Biochemist: The target is a MucR family transcriptional regulator from Robiginitomaculaceae: MSDNTPIPSKESEALLAHVTQIASAYLSRNKVPAESIPELLTTIYDGLVLAVSDRKDTADENELVPAVPIEDSLSDDAIICLEDGLSFQSLKRHLRVKYDMTPEAYRKKWGLPLDYPMVAPNYAKRRSELAKRTGLGKHRTD

The starting minibinder is: GKEEAEKMVERMKKKMYRKLKKMFKELLKLLFLKIVMNNPEEMKSKKARMKHYKALKKGLKAVMMKIFMDFVDADDDIYLN

Predicted structure:
Amino acid sequence: MSDNTPIPSKESEALLAHVTQIASAYLSRNKVPAESIPELLTTIYDGLVLAVSDRKDTADENELVPAVPIEDSLSDDAIICLEDGLSFQSLKRHLRVKYDMTPEAYRKKWGLPLDYPMVAPNYAKRRSELAKRTGLGKHRTD
Amino acid sequence: GKEEAEKMVERMKKKMYRKLKKMFKELLKLLFLKIVMNNPEEMKSKKARMKHYKALKKGLKAVMMKIFMDFVDADDDIYLN
Repeated sequence: MSDNTPIPSKESEALLAHVTQIASAYLSRNKVPAESIPELLTTIYDGLVLAVSDRKDTADENELVPAVPIEDSLSDDAIICLEDGLSFQSLKRHLRVKYDMTPEAYRKKWGLPLDYPMVAPNYAKRRSELAKRTGLGKHRTD
Repeated sequence: GKEEAEKMVERMKKKMYRKLKKMFKELLKLLFLKIVMNNPEEMKSKKARMKHYKALKKGLKAVMMKIFMDFVDADDDIYLN
């Protein structure tokens, strides 16, 4: 399936190495209080992720016009990001990586219900069915 | 079939975790050495060394967790756990 996919470990290894490289250079020249070190490292990581993000049209849209009609954004097998019209099975990572946006912020921005899914229904259904096959429901009145 | 694909995916996740954990240990040592070399007078104190080491460990662990969540979330489309 993902034999020659950039195995997540390769991208993960590169990011961790880059964080360390930048942190090493900084720590070699600066005396950082111990209590500031965790924030330093996470700030470097967040900056690297942001720098590689591909942002489509970040111009401030005073009127919020979704990329597709909200009623068309969700299908059984896909969910379309209202920010850019791209189709996914799950929006959570896309929103965080590309827009630094939580699902809650996304829902609020576009006026979506609090229970608007971040995962396509059929994908969520398959995940739920698999989870139930390993641990049977107990208290559910079905 | 599907069971073999799920096993392959799980094996990939375990390999990724092991590699990150191994890198974590090496990078922690590297960064700690940089701190000590850049501030040798303060680092004469065991208390200061331990404080900085713990802080470095905490921060690097947080970064590792962020990396894992970023790539695990991307893989959720394939993994049904």

Structural biologist: None of these binders has been made or assayed; all structures and outcomes are predictions.

Biochemist: What do K51W and K66L do to the starting design, our first parent?

Structural biologist: Binder K51 and K66 form salt bridges with target E35 and D46, respectively. Replacing both is predicted to impair binding severely. No reliable pose emerges, possibly because neutral side chains cannot replace those charge pairs.

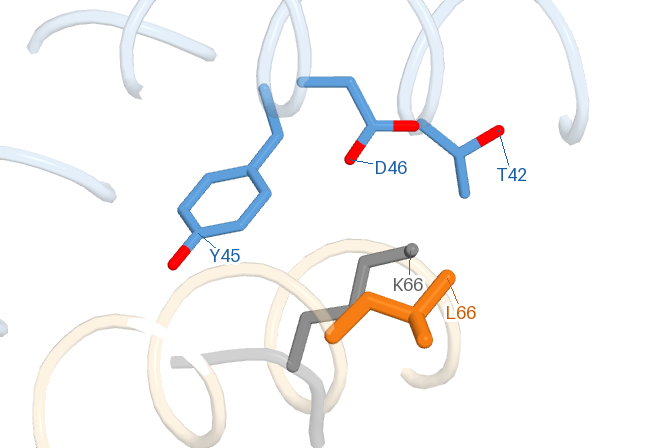
K66L overlaid on the parent's pose near target T42, Y45 and D46, with the old side chain gray, the new orange and target residues blue. Throughout, dashed lines are the polar contacts of just the one model drawn; the discussion ignores those that don't recur across predictions.

Biochemist: What about K19R with H52E?

Structural biologist: K19 touches target E13, while H52 hydrogen-bonds to target V32's backbone. This variant is predicted to bind far worse. Its placement is uncertain, though a glutamate near target E35 might be repelled.

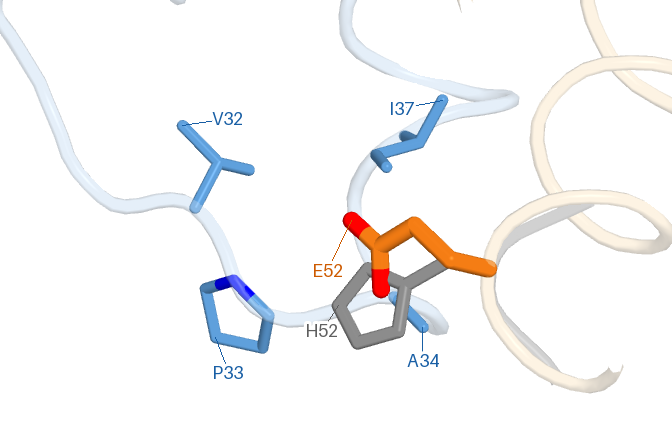
H52E beside target V32, P33, A34 and I37.

Biochemist: And A55L with D76S?

Structural biologist: A55 rests against target A34, I37 and P38; D76 grazes target Y123. Predicted binding is essentially unchanged, so the parent stays. Leucine meets target A34, E35 and P38, suggesting room for bulk, and serine contacts Y123.

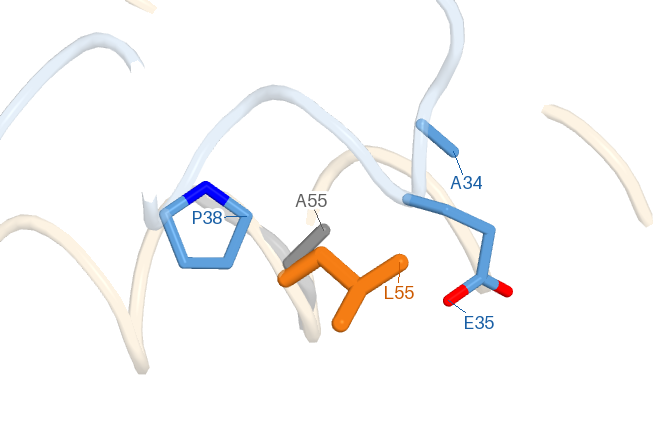
A55L near target A34, E35 and P38, with the parent overlaid on the new pose.

Biochemist: How do K19R and D70R fare?

Structural biologist: K19 touches target E13; D70 hydrogen-bonds to target Y45 and pairs with R96. The mutations are predicted to improve binding greatly, making this the parent. R19 gains a salt bridge to target E13 and a hydrogen bond to S9, while R70 contacts target V49. Arginine's reach may help, though neither mutation is isolated. Since K19R is compatible here, H52E looks responsible for the earlier loss.

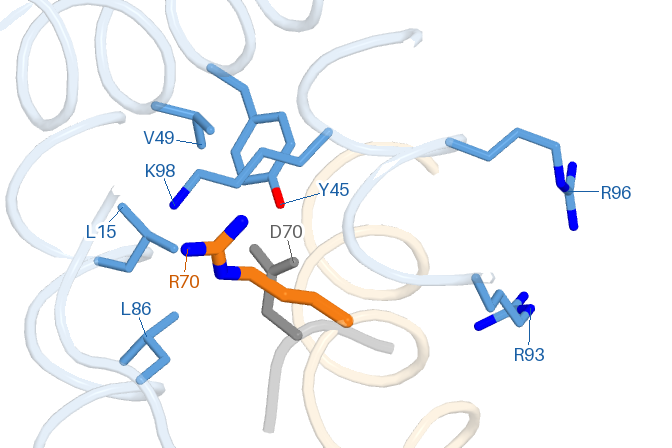
D70R with target L15, Y45, V49, R93 and R96.

Biochemist: What happens with L31A and N81L?

Structural biologist: L31 lies across target T20, A23 and S24; N81 brushes target S87. The pair is predicted to bind much worse. The pose shifts, A31 scarcely reaches the target, and L81 has no lasting contact. Lost packing at binder position 31 is the likelier cause.

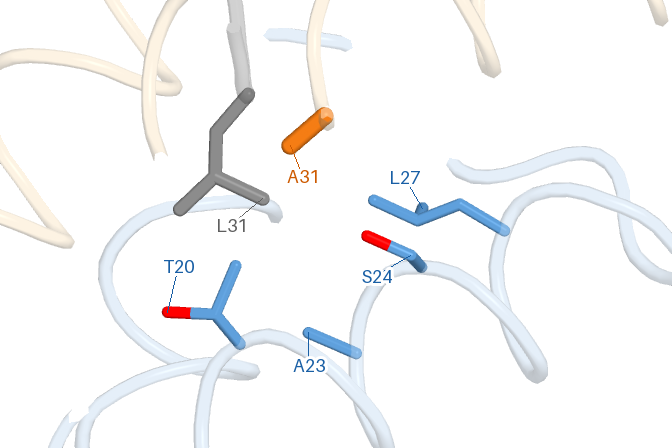
L31A facing target T20, A23, S24 and L27.

Biochemist: And L30K with I67A?

Structural biologist: L30 has no stable partner, whereas I67 nestles among target S12, L15, L16 and Y45. These mutations are predicted to impair binding sharply. K30 stays unengaged. In a shifted pose, A67's backbone hydrogen-bonds to target S12 and Y45, but its methyl misses both leucines, probably leaving a hydrophobic patch underfilled.

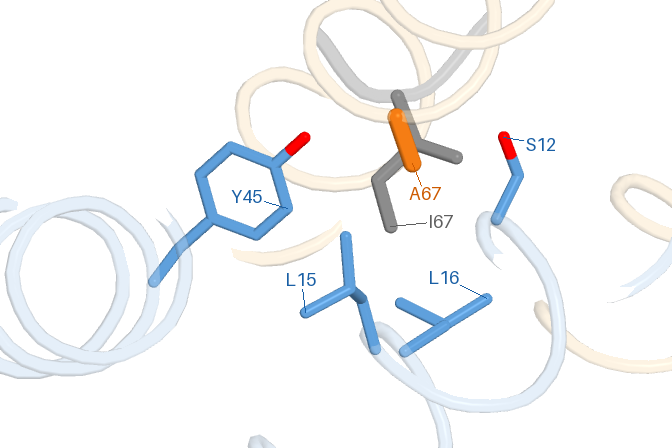
I67A among target S12, L15, L16 and Y45.

Biochemist: What comes of N38H and D73E?

Structural biologist: N38 hydrogen-bonds to the backbone of target L27 and N30; D73 pairs with target R93. The variant is predicted to bind worse. The binder moves, H38 bonds to target S28 instead, and E73 loses the salt bridge. Either change in polar geometry could be responsible.

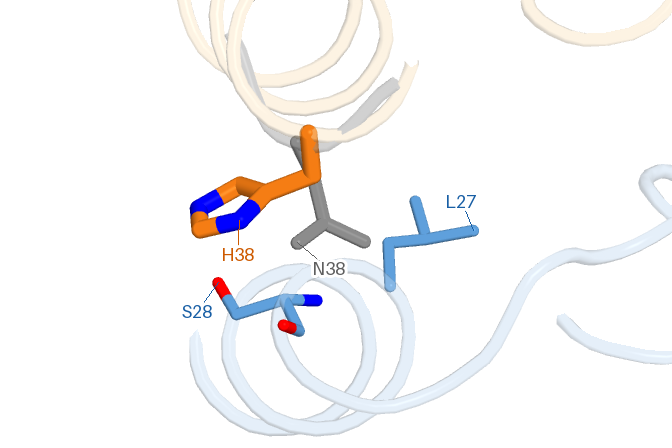
N38H near target L27 and S28, with the parent overlaid on the new pose.

Biochemist: How about F71H and Y79T?

Structural biologist: F71 contacts target P8, E11 and S12, and Y79 meets target F88. Together they are predicted to impair binding. H71 retains only S12, adding a hydrogen bond, and T79 disengages. That bond apparently cannot repay the lost aromatic packing.

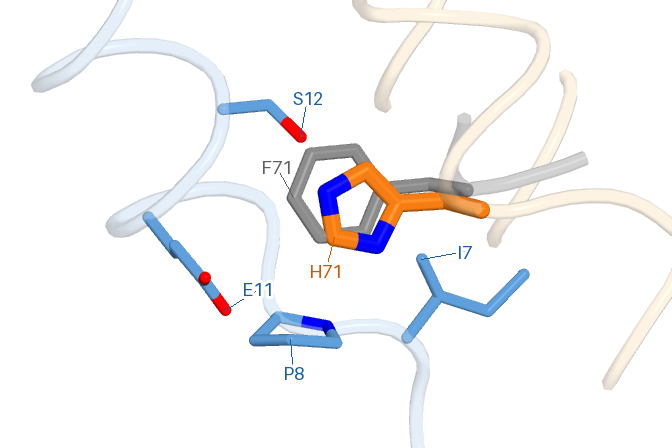
F71H beside target I7, P8, E11 and S12.

Biochemist: And the round with M16E and L27A?

Structural biologist: Binder M16 touches target S9 and S12; binder L27 touches target L16 and T20. Predicted binding holds level, and the parent remains. E16 hydrogen-bonds to target S9 but approaches negatively charged E13, while A27 keeps only T20. New packing elsewhere, including binder L60 against target L41, may compensate.

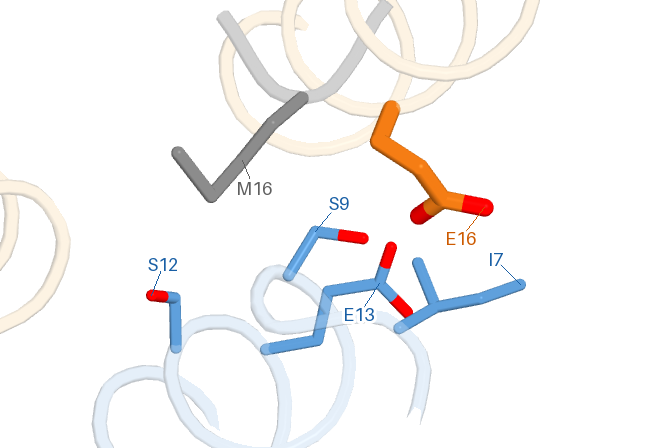
M16E near target I7, S9, S12 and E13.

Biochemist: What do I35E and L80R do?

Structural biologist: I35 leans on target L27; L80 skims target S87. This design is predicted to bind far worse. It has no dependable pose to interpret, but placing a charge against leucine is plausibly costly.

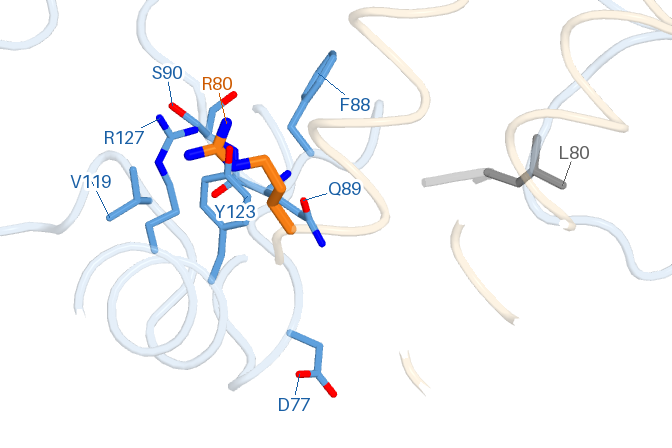
L80R overlaid on the parent's pose, with target F88, Q89, S90 and Y123.

Biochemist: And I78L with L80N?

Structural biologist: Both original residues graze target S87, with I78 also near F88 and Q89. No appreciable change in binding is predicted, and neither mutation is kept. L78 reaches target P6, while N80 has no steady partner, suggesting L80 contributes little.

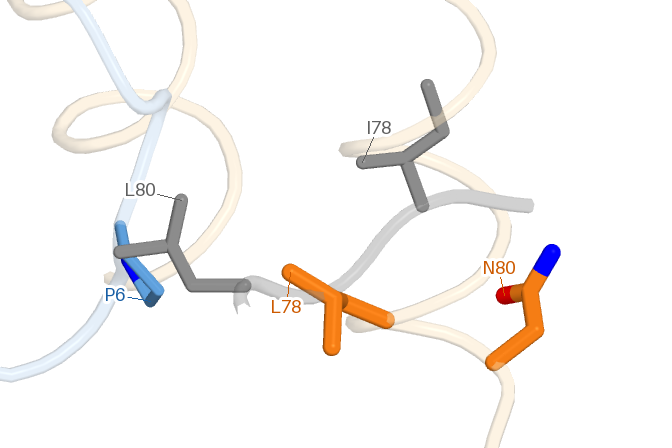
L80N and I78L with target P6, the parent overlaid on the new pose.

Biochemist: What about E3D and L80Y?

Structural biologist: E3 makes no persistent contact, and L80 only skims target S87. The variant is predicted to bind about as well as the parent, which stays. Neither replacement engages the target. This tolerance at position 80 points toward I35E as the earlier problem.

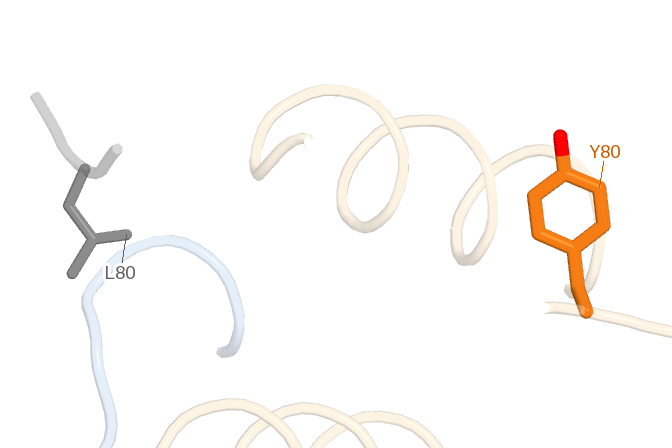
L80Y, with the parent overlaid on the new pose and no target residue close enough to draw.

Biochemist: How do A55E and D75V fare?

Structural biologist: A55 sits against target A34, I37 and P38; D75 lacks a regular partner. The pair is predicted to improve binding and is carried forward. E55 contacts target A34, E35 and P38. The pose shifts, binder V75 and A74 meet target P8, and R70 pairs with target E11. Nonpolar packing around the proline may explain the gain, though the mutations' effects cannot be separated.

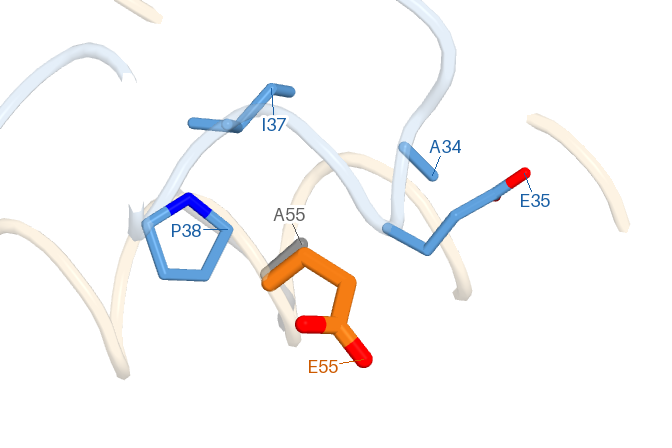
A55E beside target A34, E35, I37 and P38.

Biochemist: What happens with K34L and N38L?

Structural biologist: K34 lightly touches target S24, L27 and S28; N38 bonds to the backbone of target L27 and N30. Against the new parent, this is predicted to bind much worse. L34 contacts target S24 and L38 target S28, but leucine side chains cannot hydrogen-bond, which probably matters here.

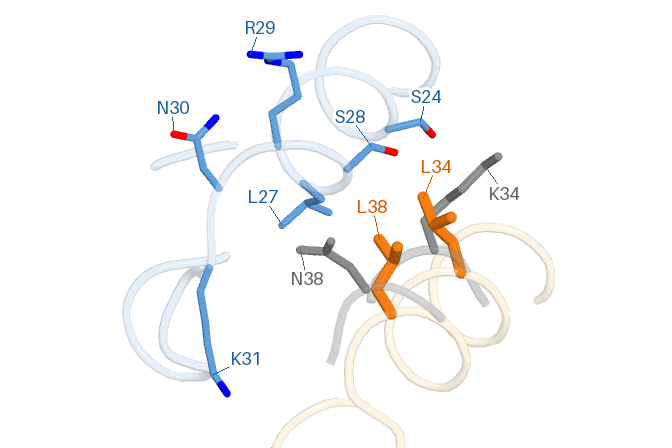
N38L and K34L with target S24, L27, S28 and N30.

Biochemist: And K34N with E55Y?

Structural biologist: K34 has those same light contacts, and E55 lies against target A34, E35 and P38. Predicted binding is about the same, so the parent stands. Y55 keeps those partners. N34 hydrogen-bonds to target S24 and S28, perhaps offsetting the backbone bonds that binder N38 loses.

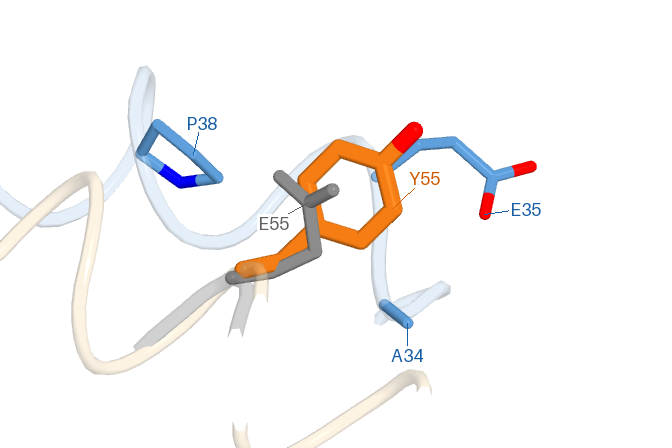
E55Y against target A34, E35 and P38.

Biochemist: What about H52Y and V63F?

Structural biologist: H52 touches target A34; V63 fits against target V19, L41 and Y45. The mutations are predicted to impair binding heavily. Y52 adds packing and a bond to target V32's backbone, F63 trades target L41 for L16, and binder L31, N38 and N39 each lose contact with a partner. Extra bulk may disturb the fit, but the local contacts alone don't explain the drop.

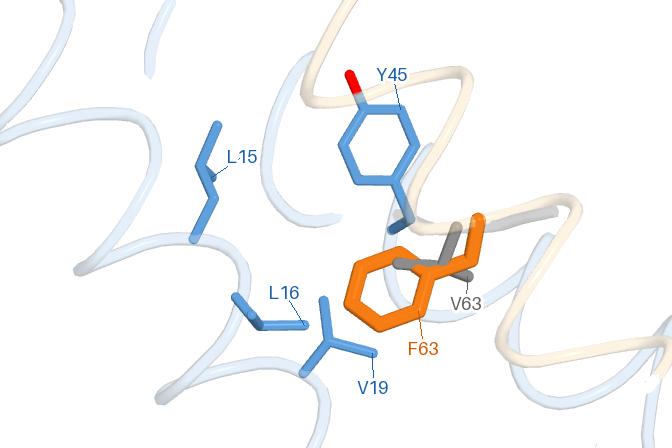
V63F among target L15, L16, V19 and Y45, with the parent overlaid on the new pose.

Biochemist: Which design ranks highest overall?

Structural biologist: The one carrying K19R, A55E, D70R and D75V, predicted to bind far better than the start: GKEEAEKMVERMKKKMYRRLKKMFKELLKLLFLKIVMNNPEEMKSKKARMKHYKELKKGLKAVMMKIFMRFVDAVDDIYLN

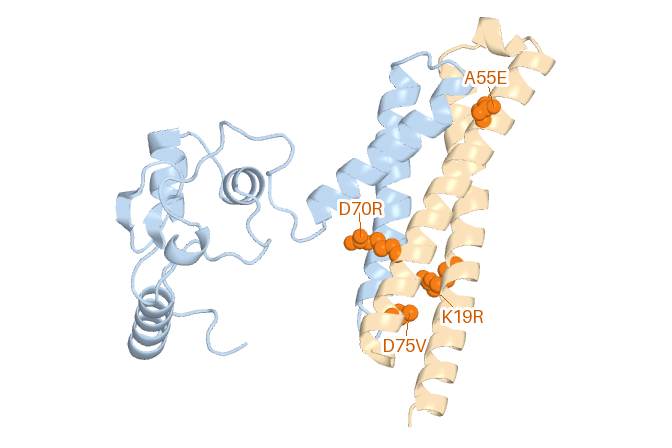
The final complex, with the target pale blue, the binder pale orange and side chains differing from the start as orange spheres.

Biochemist: So what does this target want from a binder?

Structural biologist: The predictions favor aliphatic packing from two helices: binder L31 and I35 against target T20, A23, S24 and L27, and binder V63 and I67 against target L15, L16, V19, L41 and Y45. They also favor nonpolar F71 and V75 around target P8, arginines at binder positions 19 and 70 pairing with target E13 and E11, and an amide at 38 bonding to the target's backbone. Binder positions 55 and 80 appear permissive.

Because mutations come in pairs, individual roles remain inferences. Still, the predictions argue against shrinking binder L31 or I67, making 35 or 52 acidic, putting leucines at 34 and 38, enlarging 52 and 63 together, or replacing both K51 and K66 with hydrophobic residues.